Substitutions in a minibinder against a beta/gamma crystallin domain protein

The target is a bacterial beta/gamma crystallin 'Greek key' domain-containing protein.

Target sequence: MRRIIYLLLVVAMMTTTITPASASNVHVVGGGNGTCTYDGYHDYFSDVVFASTQVNSGPCSTVKVEAKIKVNGSWTIRSWYGYSGYVERSWGYDDFNWTRHTVWGGPSPAVWKIY

Starting minibinder sequence: QKREMRFNVYLVNENNKVLAHMRQTAEEVKELIEKLKKLFGEKDPKVIEFEKKFEKALKESKNVKSVQLIFVLPPGAESLAKELQ

Predicted starting complex, target first:
Amino acid sequence: MRRIIYLLLVVAMMTTTITPASASNVHVVGGGNGTCTYDGYHDYFSDVVFASTQVNSGPCSTVKVEAKIKVNGSWTIRSWYGYSGYVERSWGYDDFNWTRHTVWGGPSPAVWKIY
Amino acid sequence: QKREMRFNVYLVNENNKVLAHMRQTAEEVKELIEKLKKLFGEKDPKVIEFEKKFEKALKESKNVKSVQLIFVLPPGAESLAKELQ
Repeated sequence: MRRIIYLLLVVAMMTTTITPASASNVHVVGGGNGTCTYDGYHDYFSDVVFASTQVNSGPCSTVKVEAKIKVNGSWTIRSWYGYSGYVERSWGYDDFNWTRHTVWGGPSPAVWKIY
Repeated sequence: QKREMRFNVYLVNENNKVLAHMRQTAEEVKELIEKLKKLFGEKDPKVIEFEKKFEKALKESKNVKSVQLIFVLPPGAESLAKELQ
């Protein structure tokens, strides 16, 4: 009886500790198009998201970052451009869905979402 | 543009409400850590964990220039979020 209760309490405490530490709101998804390599990044916590689009190699310069967010009860897409291979932006929100990242300068625009 | 590593620091309450979001350099995070040590003690578990995550990010971030860091302020310390900005 006592050993079982102690083990359950230890497991519950470890589970609680692991759950907050293992919950990650940080995502990196990148790629390449033969001309450039790049990364999309976002992190969020509660009611704030930060996102960026970054060219890591190659001559691509025009980039965009977007966020699908709920603001004042309505879903909208917010966006920001960069012209030196990098753009970053933060947004406050009532709810968050995804970020979208765009890189121009290759054979075709690279466009992808990070959920 | 030169892209130095930046840290997205979130100061939050125990209900995970964001009290401050700060975009900081490594030097600014070091200064923040010293302030947190002064306020809560060098042996405070949350200060230790925050510094450990910062140091790990400095060693491991080779291709991504942004890192998330979160610090939970205790009840009654929420006004400090403005002072820590």

All structures and binding outcomes described here are computed predictions, not measurements.

The first variant carries S66N, in the binder's third strand, and ranks better than the starting design. S66 lies against target Y41 and makes a backbone hydrogen bond to it, whereas N66 has no persistent target contact. Elsewhere, binder Y10 gains a hydrogen bond to the backbone of target D43, so the benefit may be indirect. This variant becomes the parent, the best design so far, against which the next is compared.

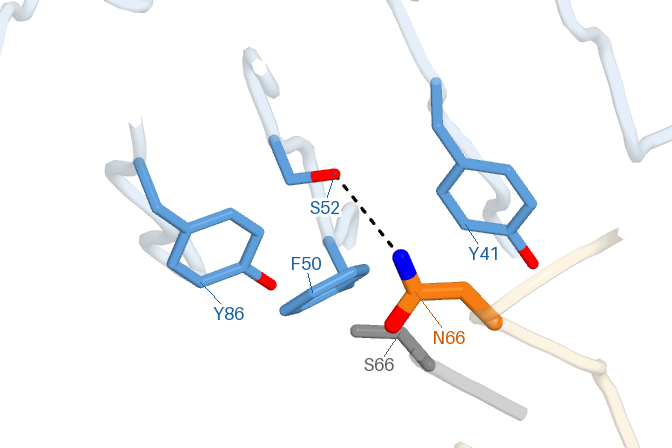
S66N near target Y41, F50, S52 and Y86, with the old side chain in gray, the new one in orange and target residues in blue. Each close-up shows one of several predicted models, with close polar atoms joined by dashes; the text follows the consensus of the predictions, so the two can differ.

Y10D and Q68H together rank far worse than the parent. Y10, in the binder's first strand, hydrogen-bonds to the side chain and backbone of target D43 and rests on D43, F45 and V48. Binder Q68, in the third strand, contacts target V26 and D43 and hydrogen-bonds to the backbone of Y44. The variant cannot be placed reliably on the target. Aspartate removes an aromatic ring and would bring negative charge close to target D43, but its effect cannot be separated from that of the histidine.

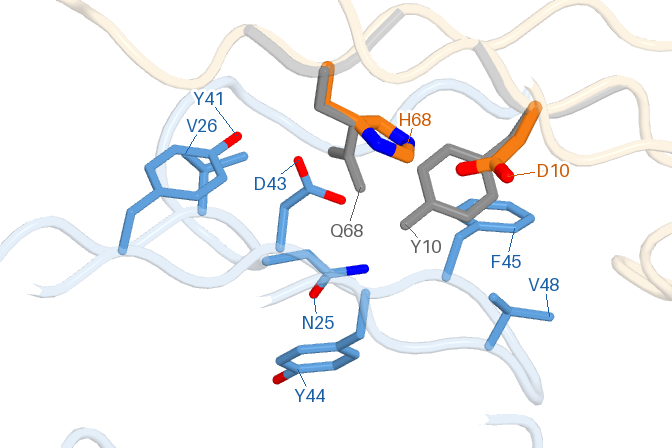
Y10D and Q68H laid onto the parent's pose, near target V26, D43, Y44, F45 and V48.

N8L is predicted to be severely damaging. In the parent, this first-strand asparagine hydrogen-bonds to target D43 and sits against D43 and F50; with leucine, no dependable binding pose emerges. Leucine is similar in size but cannot donate a side-chain hydrogen bond, which suggests that the target carboxylate needs a polar partner here.

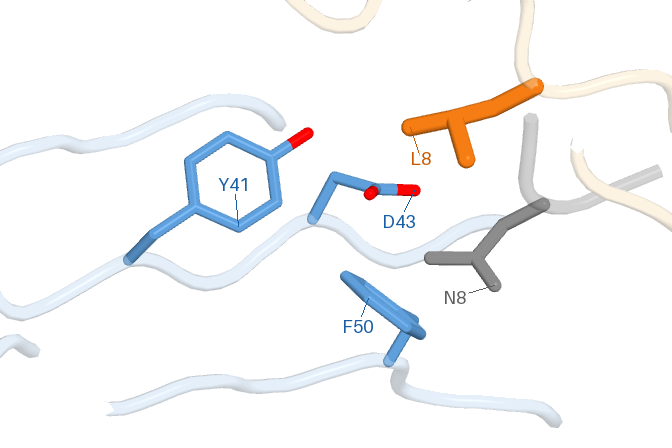
N8L beside target Y41, D43 and F50.

The pair R3W and I70T is inferior by the score. R3, in a loop near the binder's N-terminus, lies on target Y86, while W3 only grazes target Q54 and N56 in a shifted pose. In the binder's third strand, T70 keeps the contact that I70 makes with target F45, though it offers less nonpolar surface. Either substitution could account for the decline.

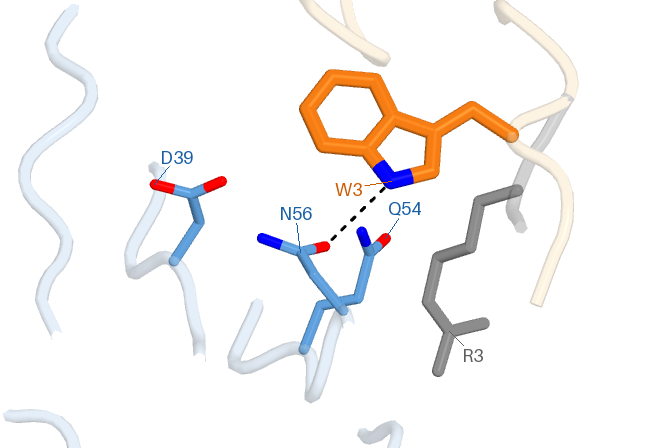
R3W near target D39, Q54 and N56, with the old binder laid onto the new pose.

Combining Y10F with N66A also ranks worse. F10 still covers target F45 and V48, but without the hydroxyl it loses the hydrogen bonding to target D43. A66 touches target Y41, where N66 has no lasting contact, and binder K65 gains a salt bridge with target D39. These additions do not compensate. The missing hydroxyl is a plausible cause, although the asparagine is removed at the same time.

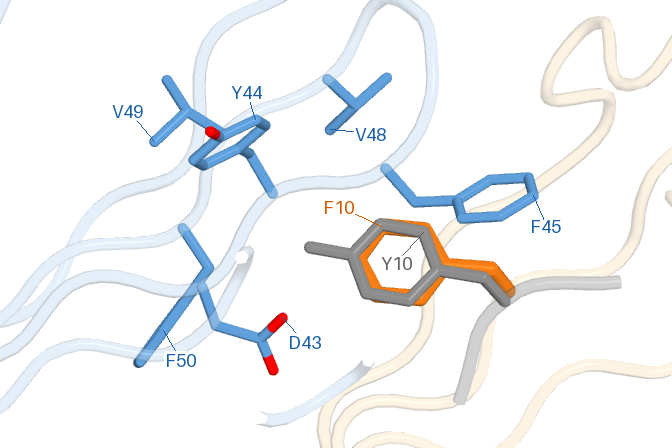
Y10F among target D43, Y44, F45, V48 and F50.

K17L, in the loop after the binder's first strand, ranks far below the parent. K17 only brushes target S46 and D47 in this parent, yet the leucine variant has no well-defined pose. So slight a contact does not explain the result. The lysine does form a salt bridge with target D47 in the starting design, so positive charge near that residue may matter.

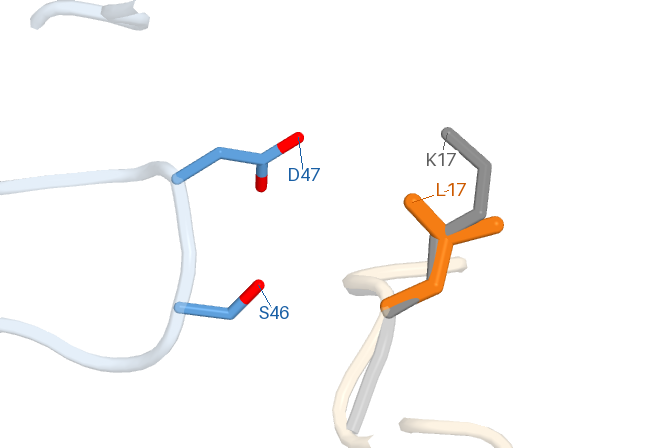
K17L laid onto the parent's pose, next to target S46 and D47.

K65R is predicted to be advantageous. K65, in the loop leading into the binder's third strand, has no consistent target contact. R65 forms a salt bridge with target D39, lies against target Y41 and makes a backbone hydrogen bond to it. Arginine keeps the charge and adds a flat guanidinium group suited to both carboxylates and aromatic rings, which may explain the gain. The new parent carries S66N and K65R.

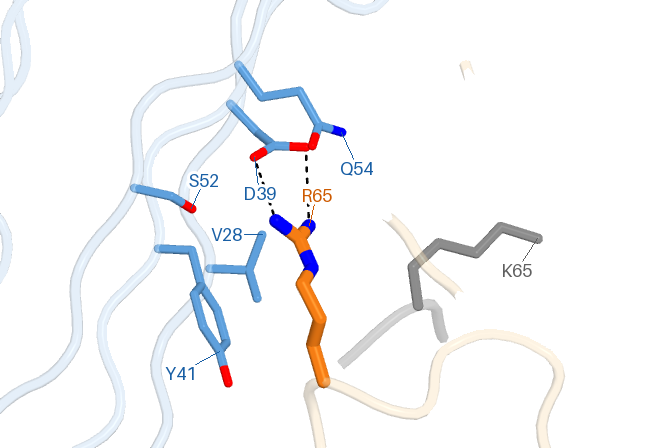
K65R near target D39, Y41, S52 and Q54, with the old binder laid onto the new pose.

With R3Y, the design ranks worse. The tyrosine keeps the arginine's contact with target Y86 and adds one with target Q54, but the pose shifts. Both aromatic replacements at binder position 3 thus occur in poorer, repositioned variants. The charge or flexibility of arginine may suit this site better than a rigid ring.

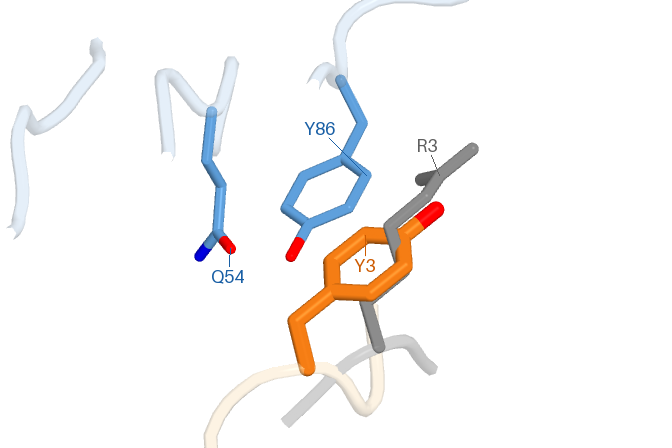
R3Y beside target Q54 and Y86.

A variant with Y10M and R23Y is greatly inferior by the score. In the parent, binder Y10 hydrogen-bonds to target D43 and rests on D43 and F45, while R23, in the binder's second strand, lies on target F50 and forms a salt bridge with E88. Methionine cannot reproduce the hydroxyl's bonds, and tyrosine cannot form the salt bridge. No reliable pose is found, and this variant alone does not show which loss matters more.

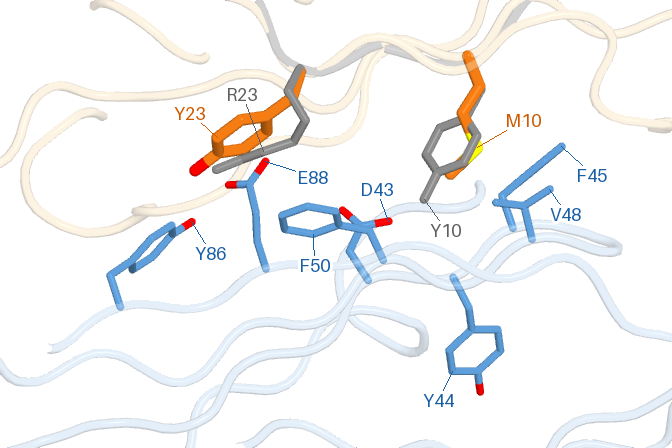
Y10M and R23Y laid onto the parent's pose, near target D43, F45, V48, F50, Y86 and E88.

M5L together with H21L ranks better. Neither methionine nor leucine at binder loop position 5 holds a target contact. H21, in the second strand, sits on target V48 and F50, whereas L21 makes only glancing contact with V48, F50 and S90. The pose shifts: binder N8 now lies against target F50, binder Y10 reaches target Y44, and binder R23 hydrogen-bonds to target Y86. In exchange, N8 loses a hydrogen bond to target Y41, and binder R65 loses its bonds to target D39 and Y41. The gain may come from this reseating, but neither substitution can be credited alone. Both join S66N and K65R in the parent.

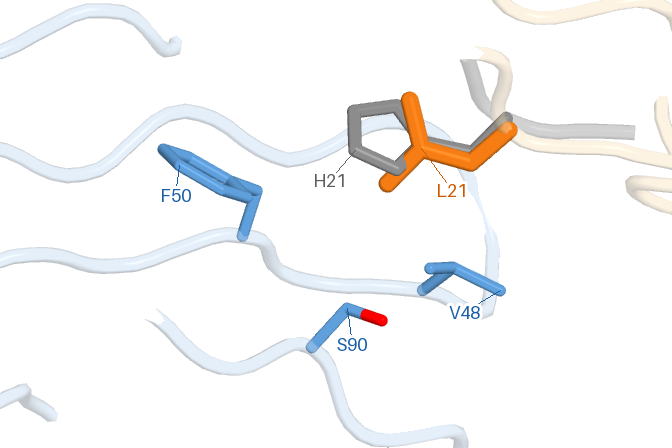
H21L near target V48, F50 and S90.

Introducing R65N and N66D is predicted to be highly damaging. In the current parent, binder R65 just reaches target Q54 and binder N66 rests on target Y41; the variant's placement is uncertain. The pair removes a positive charge and adds a negative one near target D39. Repulsion is therefore possible, though the two substitutions are not separated.

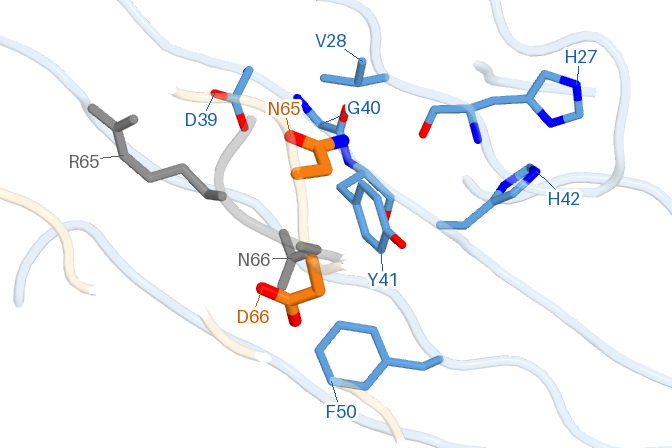
R65N and N66D laid onto the parent's pose, near target V28, D39, Y41 and F50.

N66Q on its own ranks far worse. The parent's contact between N66 and target Y41 gives way to a complex with no trustworthy pose. Glutamine keeps the amide and is just one methylene longer, which suggests that the site is sensitive to side-chain length and to where the amide sits.

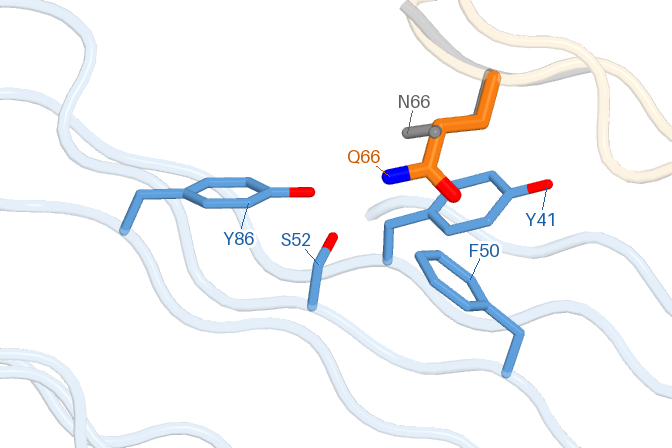
N66Q laid onto the parent's pose, beside target Y41, F50, S52 and Y86.

The reversion N66S is inferior by the score. Serine contacts target Y41 as asparagine does, and binder R65 even gains a salt bridge with target D39 and hydrogen bonds to S52 and Q54. The contacts do not account for the decline, but the result agrees with the first variant: asparagine outranks serine in both backgrounds.

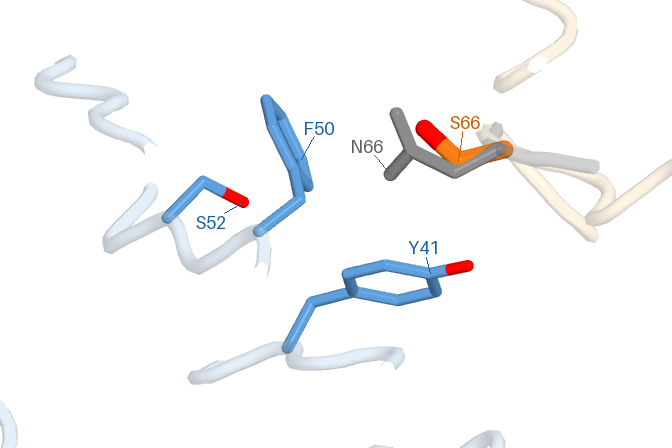
N66S beside target Y41, F50 and S52.

Y10M, now made alone, ranks far worse than the parent. Binder Y10 lies across target D43, Y44, F45 and V48 and hydrogen-bonds to both the side chain and backbone of D43. With methionine, the binder finds no convincing pose. Together with the aspartate and phenylalanine variants, this suggests that a flexible nonpolar chain is insufficient and that both ring and hydroxyl contribute.

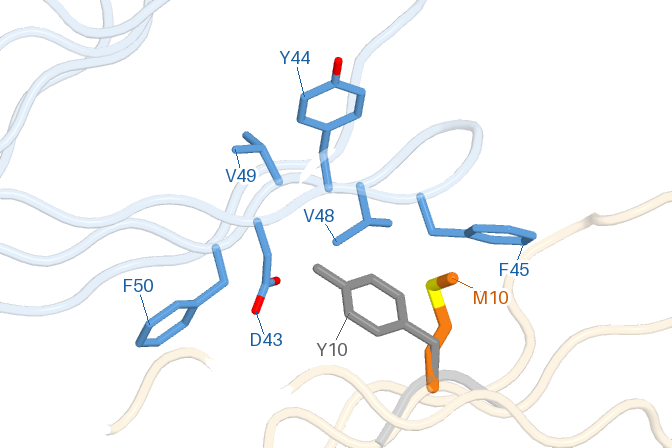
Y10M laid onto the parent's pose, among target D43, Y44, F45, V48 and F50.

R23Y alone is likewise predicted to be severely damaging. Binder R23 stretches over target F50 and E88, hydrogen-bonds to Y86 and forms a salt bridge with E88. The tyrosine variant cannot be positioned with confidence, probably because a neutral ring cannot replace a long cationic side chain facing a glutamate. Each half of the earlier Y10M and R23Y pair is thus enough to cause a large drop in this parent.

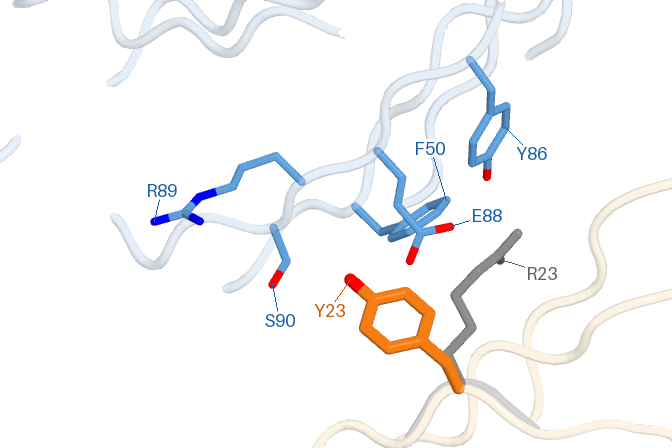
R23Y laid onto the parent's pose, near target F50, Y86, E88 and S90.

Q1H with N66V ranks far worse. Q1, at the binder's N-terminus, makes a backbone-to-backbone hydrogen bond with target N56 and also bonds to the backbone of target S84, whereas H1 scarcely meets N56. V66 keeps the contact with target Y41, but binder R23 loses its hydrogen bond to target Y86. The loosened terminus and the branched, nonpolar residue at position 66 are both candidate causes.

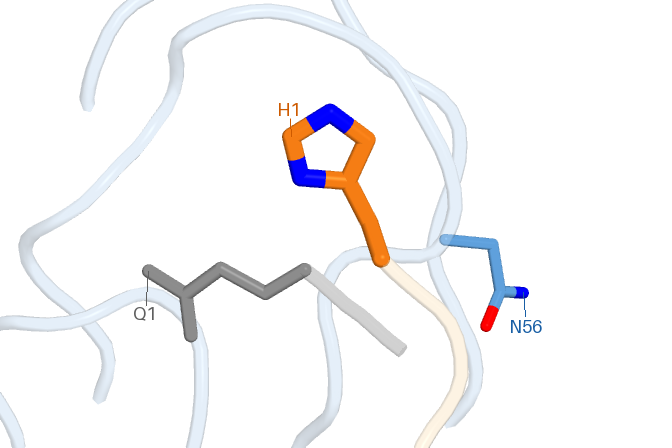
Q1H next to target N56, with the old binder laid onto the new pose.

The best design overall carries M5L, H21L, K65R and S66N. It ranks far better than the starting design, and its interface is predicted with confidence.

Final minibinder sequence: QKRELRFNVYLVNENNKVLALMRQTAEEVKELIEKLKKLFGEKDPKVIEFEKKFEKALKESKNVRNVQLIFVLPPGAESLAKELQ

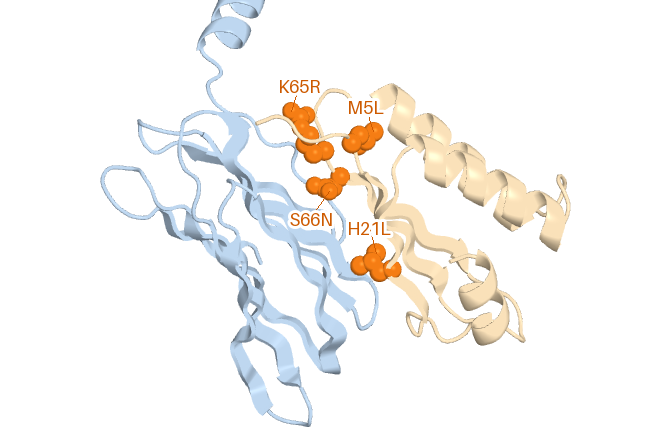
The final complex, with the target in pale blue, the binder in pale orange and the side chains that differ from the start as orange spheres.

The predictions favor a binder that covers the target's exposed F45, V48 and F50 while giving the neighboring acidic residues polar or cationic partners. The clearest preferences are tyrosine at binder position 10 and asparagine at 8, both hydrogen-bonded to target D43, arginine at 23 facing target E88 and Y86, and lysine at 17 by target D47. Binder V12, N16, V18 and I70 surround target F45, binder Q68 bonds to the backbone of target Y44, and binder Q1 bonds to target N56 and S84, although none of these is tested alone.

Toward the edges, the predictions favor arginine at binder positions 3 and 65, the paired leucines at 5 and 21, and asparagine at 66 against target Y41, where both a shorter and a longer polar side chain rank worse. They argue against neutral or nonpolar replacements for the partners of target D43, D47 and E88, against aromatic rings at binder position 3 and, less certainly, against acidic residues near target D39 and D43. Added contacts alone are a poor guide, since several variants gain them and still rank worse.